Biochemist: The target is a DUF306 domain-containing protein from Rhodobacterales: MLRAIALVPLLALLQCDKDETVAAYGAGGKIWRLQEIDRQPFQASATLSFSEEGRIAGEGPCNSYSGVQAAPYPWFEVKNLSATHMACPDLEAEGSYFAALMAMTQSEVSGDVLILRNEDGHEMVFTAAE

The starting binder is a nanobody: QVQLQESGGGLVQAGGSLRLSCKASGIISNINLMTWYRQAPGKERELVALIVGIDLTRTVDSVKGRFTISRDNVQNTVYLEMNNLKPEDTAVYYCNAKIGGSIESYWGQGTQVTVSS

Where do they meet?

Structural biologist: Mainly along the target's helix from L91 to A103, plus nearby loops and strands. Nanobody numbering here is sequential. Nothing is measured; all structures and binding effects are computed.

Biochemist: The binder's CDR2 L50 rests against target G95. True or false: L to T at position 50 strengthens binding.

Structural biologist: False; predicted binding gets far weaker, with no reliable pose. Shorter, polar threonine probably cannot cover the surface that glycine leaves exposed.

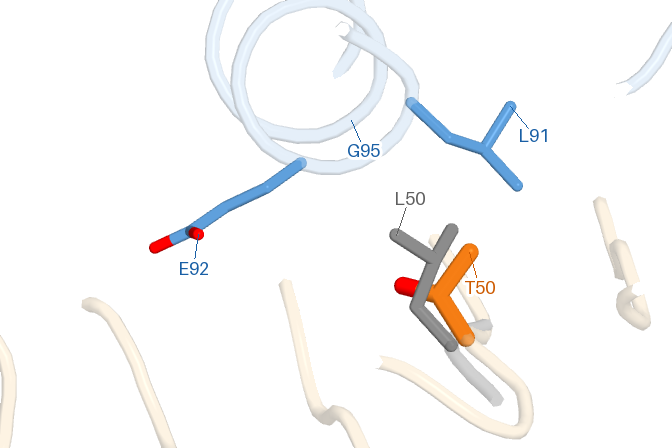
L to T at position 50 appears with the old side chain gray, the new orange, and target L91, E92 and G95 blue. These views use one predicted model apiece and draw its polar contacts as dashes; some don't hold up in repeat predictions, and the text doesn't count them.

Biochemist: G100 in CDR3 grazes target A103, N118 and H122. With only G to W at position 100, would binding remain the same?

Structural biologist: No, it is predicted to fall sharply. No convincing pose emerges, perhaps because the indole lacks room.

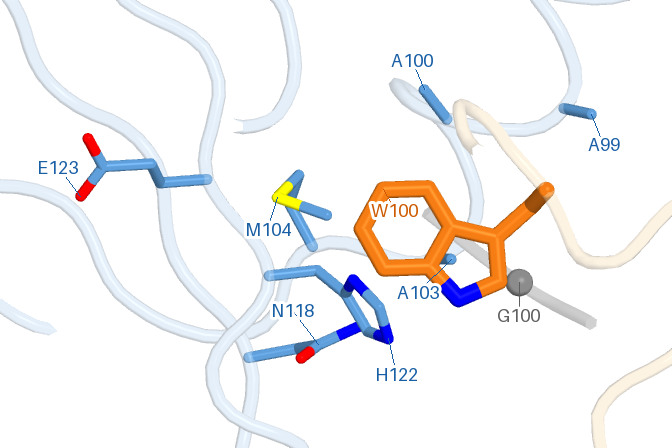
G to W at position 100 appears beside target A103, N118 and H122.

Biochemist: N32 in CDR1 lies against target A99 and hydrogen-bonds to its backbone. Does N to H at position 32 help or hurt?

Structural biologist: It hurts predicted binding. Histidine touches target A99 and A103, which apparently cannot repay the lost hydrogen bond.

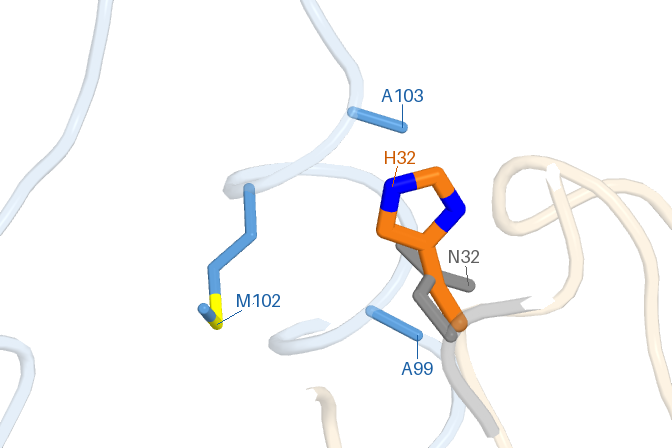
N to H at position 32 appears beside target A99, M102 and A103.

Biochemist: True or false: replacing that same asparagine, N to W at position 32, strengthens binding.

Structural biologist: False; modelled binding is far weaker and the placement uncertain. A small amide seems better suited to reaching the target's backbone.

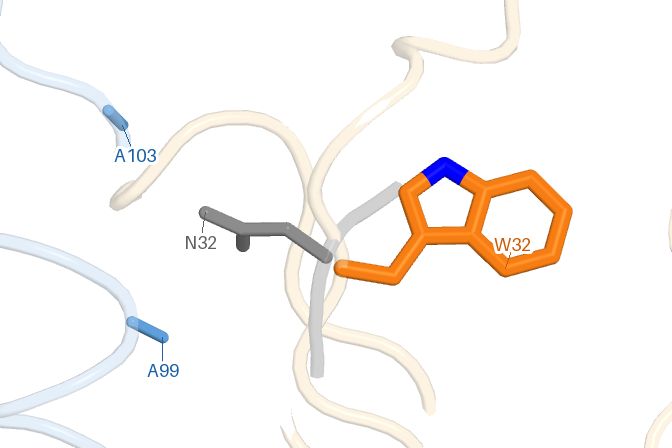
N to W at position 32 appears beside target A99 and A103.

Biochemist: If G to R at position 100, near target A103, were the only difference, would binding hold steady?

Structural biologist: No, computed binding drops steeply, without a dependable pose. Arginine may be too large here.

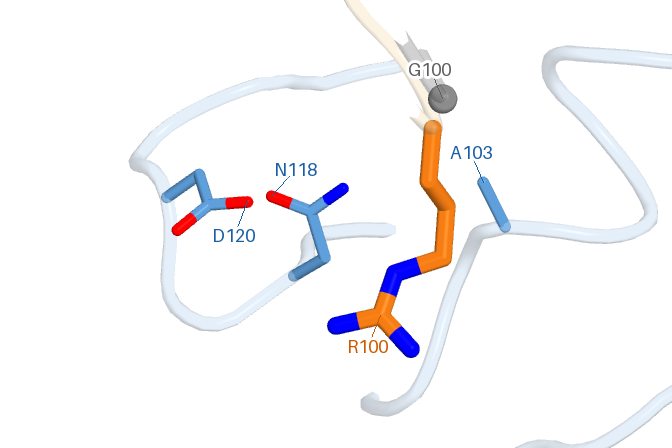
G to R at position 100 appears beside target A103, N118 and D120.

Biochemist: L33 in CDR1 covers target G95 and A99. Does L to S at position 33 help or hurt?

Structural biologist: It hurts badly in the prediction, leaving no trustworthy arrangement. Serine probably removes nonpolar cover from the helix.

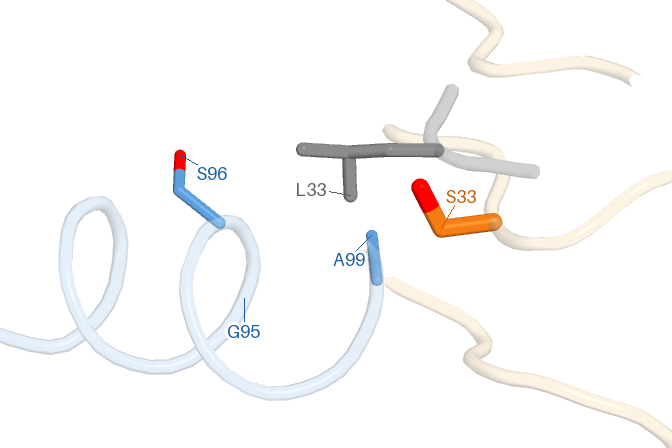
L to S at position 33 appears beside target G95, S96 and A99.

Biochemist: G101 in CDR3 skims a target patch including I37, M104 and H122. True or false: G to F at position 101 strengthens binding.

Structural biologist: False; predicted binding weakens. The ring meets those residues and target A100 and A103, but binder K98 loses its hydrogen bond to target S96, suggesting a displaced loop.

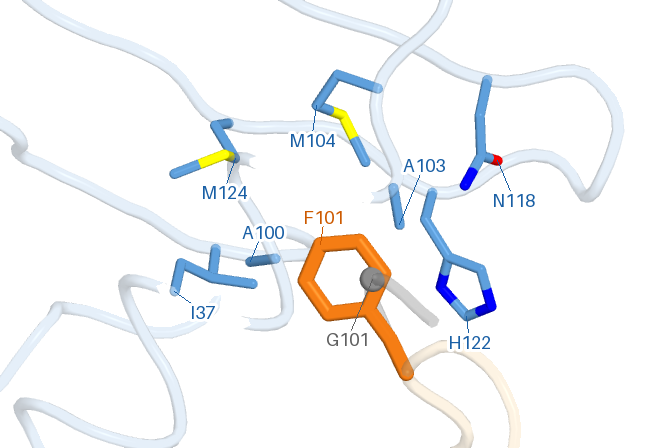
G to F at position 101 appears beside target I37, M104 and H122.

Biochemist: Back at the glycine near target A103, would G to L at position 100 leave binding unchanged?

Structural biologist: No, it is expected to decrease. Leucine contacts target A103 and H122, but may restrict a backbone shape that glycine allows.

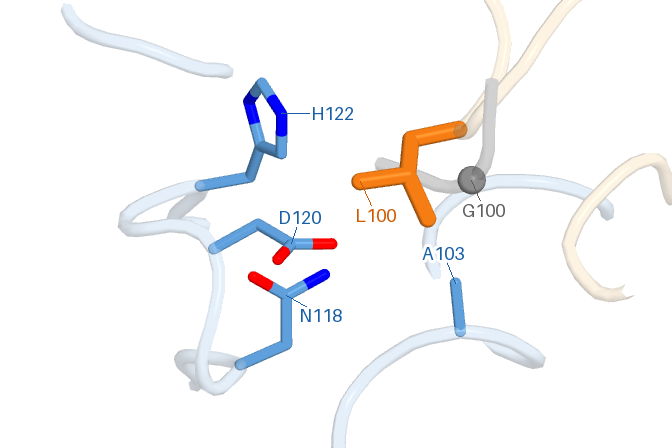
G to L at position 100 appears beside target A103 and H122.

Biochemist: K98 in CDR3 hydrogen-bonds to target S96. Does K to R at position 98 help or hurt?

Structural biologist: It helps predicted binding, making this design the current lead. Arginine keeps that bond, and binder I103 gains a backbone hydrogen bond to target D38. The broader guanidinium group may position the loop better.

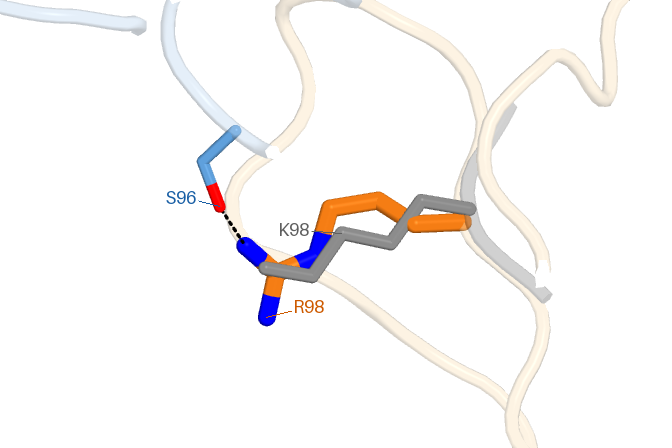
K to R at position 98 appears beside target S96.

Biochemist: R58 in CDR2 hydrogen-bonds to the target backbone at A83 and T84 and leans on target L91. True or false: adding R to Q at position 58 strengthens binding.

Structural biologist: True, modelled binding improves, and the current lead now carries both swaps. Glutamine keeps the T84 and L91 contacts and hydrogen-bonds to target H85 and E94. The backbone of binder T57 also bonds to H85, though binder I103 loses its D38 bond and its contact with target Q40. A shorter amide that both donates and accepts hydrogen bonds may fit this polar patch better.

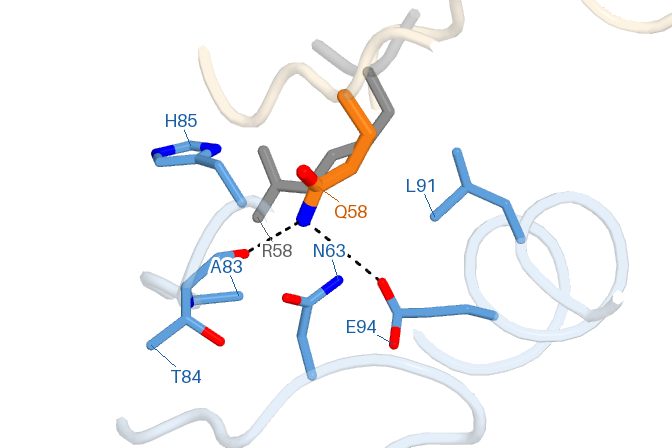
R to Q at position 58 appears beside target T84, H85, L91 and E94.

Biochemist: In the current lead, the backbone of G101 hydrogen-bonds to target H122. With G to H at position 101, would binding stay the same?

Structural biologist: No, computed binding decreases. The backbone bonds to target N118 instead, and histidine meets target D120, so the loop probably settles less favorably.

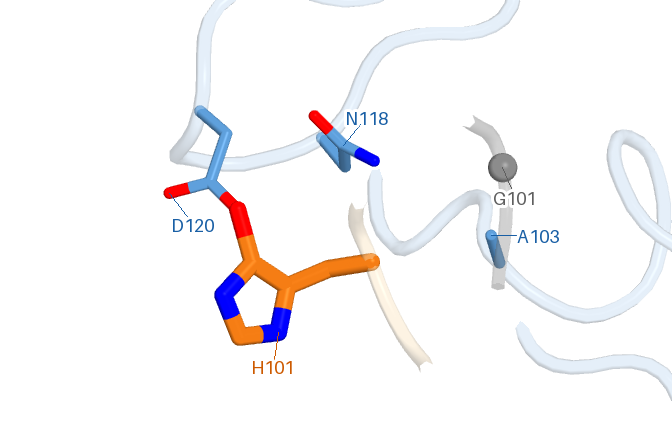
G to H at position 101 appears beside target N118 and D120, with the old binder laid onto the new pose.

Biochemist: I99 in CDR3 makes no lasting target contact. Does I to R at position 99 help or hurt?

Structural biologist: It helps in the prediction and joins the current lead. Arginine makes no lasting contact either, but binder I103 regains its hold on target D38 and Q40. Any benefit seems indirect, perhaps through loop shape.

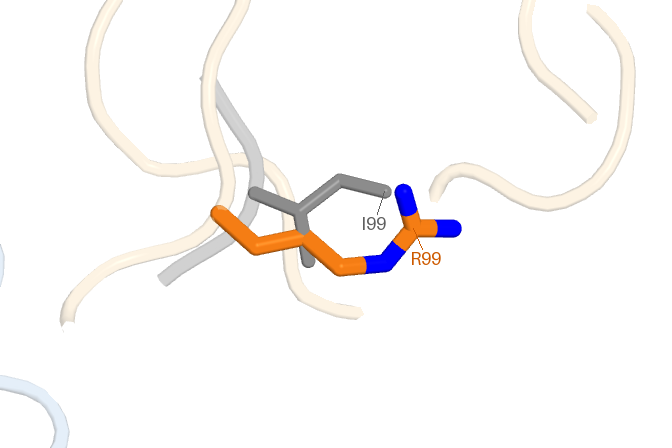
I to R at position 99 appears with no target residue close enough to draw.

Biochemist: Binder G100 now brushes target A99, A100, A103, M104, N118 and H122. True or false: G to A at position 100 strengthens binding.

Structural biologist: False; predicted binding weakens. Alanine meets target A103, but binder S102 loses target H122, and binder I103 loses its D38 bond and Q40 contact. Even a methyl group appears to disturb the loop.

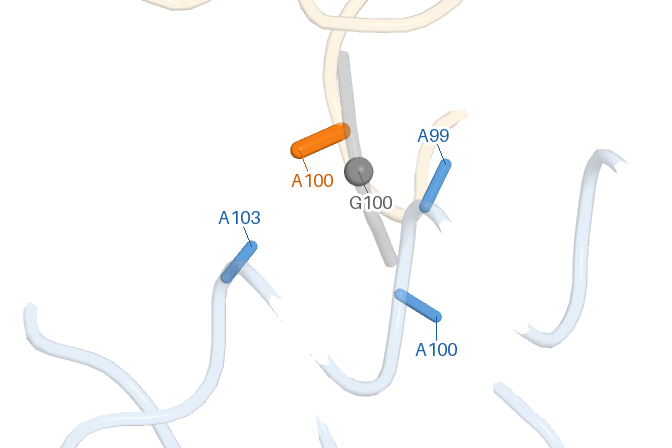
G to A at position 100 appears beside target A99, A100 and A103.

Biochemist: Binder G101 lightly touches the patch around target I37 and M104. Would G to F at position 101 leave the current lead's binding unchanged?

Structural biologist: No, modelled binding falls. The ring covers the same patch as before, but binder S102 loses target H122, and the bond from binder I103 to target D38 disappears. Those losses probably outweigh the added packing.

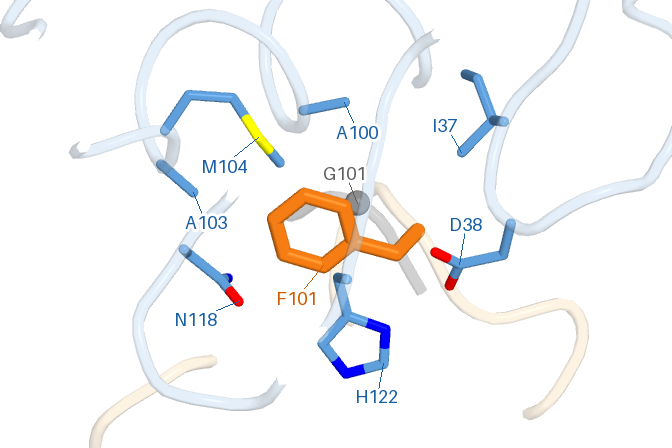
G to F at position 101 appears beside target I37, D38, M104 and H122.

Biochemist: At the glycine brushing target A103, does G to V at position 100 help or hurt?

Structural biologist: It hurts computed binding. Valine contacts target A100, A103 and H122, with a backbone hydrogen bond to H122, and binder L50 reaches target L91. But binder L33 loses target A99, and the same S102 contact and I103 bond vanish. The branched side chain may shift how the binder sits.

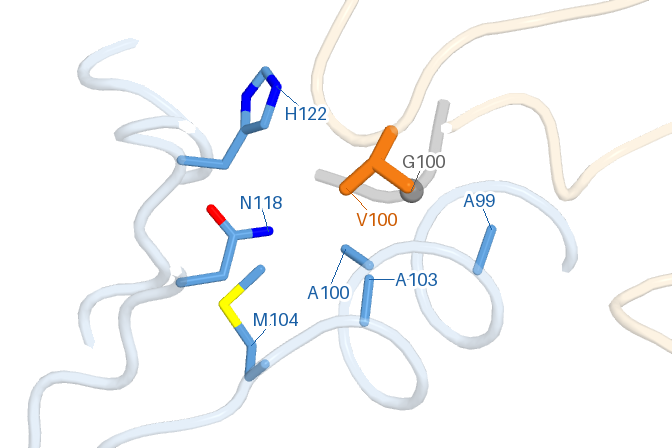
G to V at position 100 appears beside target A100, A103 and H122.

Biochemist: At that same glycine, true or false: G to R at position 100 strengthens the current lead's binding.

Structural biologist: False; predicted binding is far weaker. Arginine touches target A103 and hydrogen-bonds to the backbone of target M102. However, binder N30 loses its bond to target D120, and the S102 contact and I103 bond go again. Accommodating arginine seems to disturb both CDR1 and CDR3.

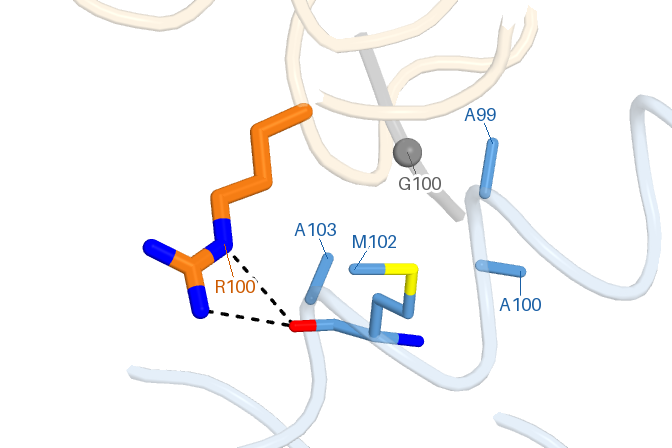
G to R at position 100 appears beside target M102 and A103.

Biochemist: L56 in CDR2 nestles against target L81 and F98. With only L to E at position 56, would binding remain the same?

Structural biologist: No, it is expected to decrease. Glutamate keeps L81 but loses F98, and binder Q58 loses its bond to target E94. A charge probably suits this greasy patch poorly.

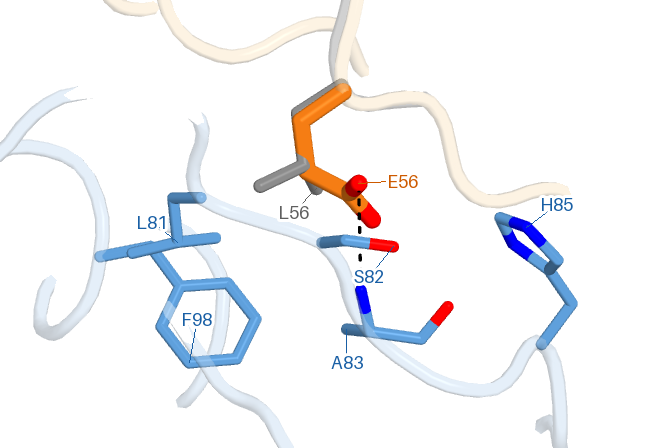
L to E at position 56 appears beside target L81 and F98.

Biochemist: At the glycine skimming target I37 and M104, does G to L at position 101 help or hurt?

Structural biologist: It hurts modelled binding. Leucine contacts target I37, A100, M104 and H122, but binder S102 loses H122, and binder I103 loses its D38 bond and Q40 contact. Again, filling this space seems to dislodge the neighbors.

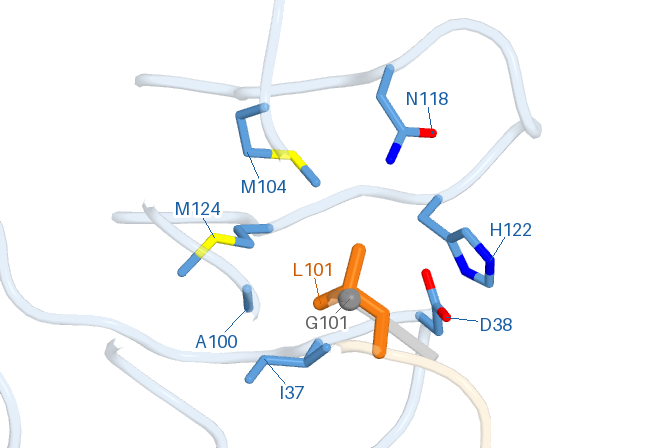
G to L at position 101 appears beside target I37, A100, M104 and H122.

Biochemist: Which design comes out best?

Structural biologist: The one combining K to R at position 98, R to Q at position 58 and I to R at position 99. It is predicted to bind far better than the start, with a confidently modelled interface: QVQLQESGGGLVQAGGSLRLSCKASGIISNINLMTWYRQAPGKERELVALIVGIDLTQTVDSVKGRFTISRDNVQNTVYLEMNNLKPEDTAVYYCNARRGGSIESYWGQGTQVTVSS

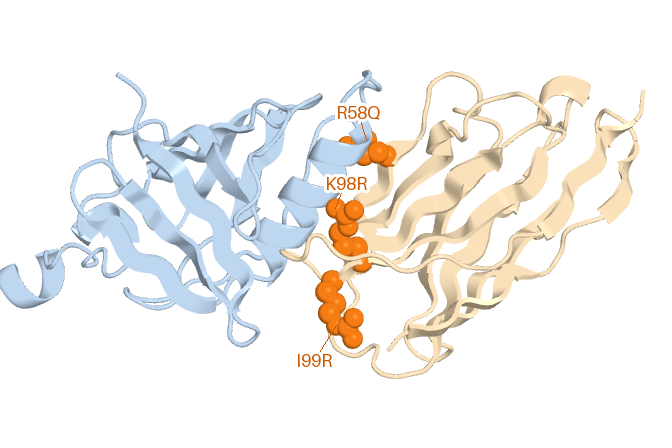
The final complex shows the target pale blue, the binder pale orange and the changed side chains as orange spheres.

Biochemist: So what does this target want from a binder?

Structural biologist: The predictions favor nonpolar side chains at binder L33, L50, V52 and L56, covering target G95, F98, A99 and L81. Around them, they favor hydrogen-bonding partners: binder N32 for the target's A99 backbone, Q58 for target T84 and E94, and R98 for target S96. Binder N30, Y37 and L47 also make contacts, though, like V52, they are never varied.

In CDR3, the predictions favor arginine at 99 and glycines at 100 and 101, apparently keeping S102 and I103 against the target. They disfavor polar swaps at leucines 33, 50 and 56, rings at 32, and every side chain tried at 100 or 101, even those that add contacts of their own.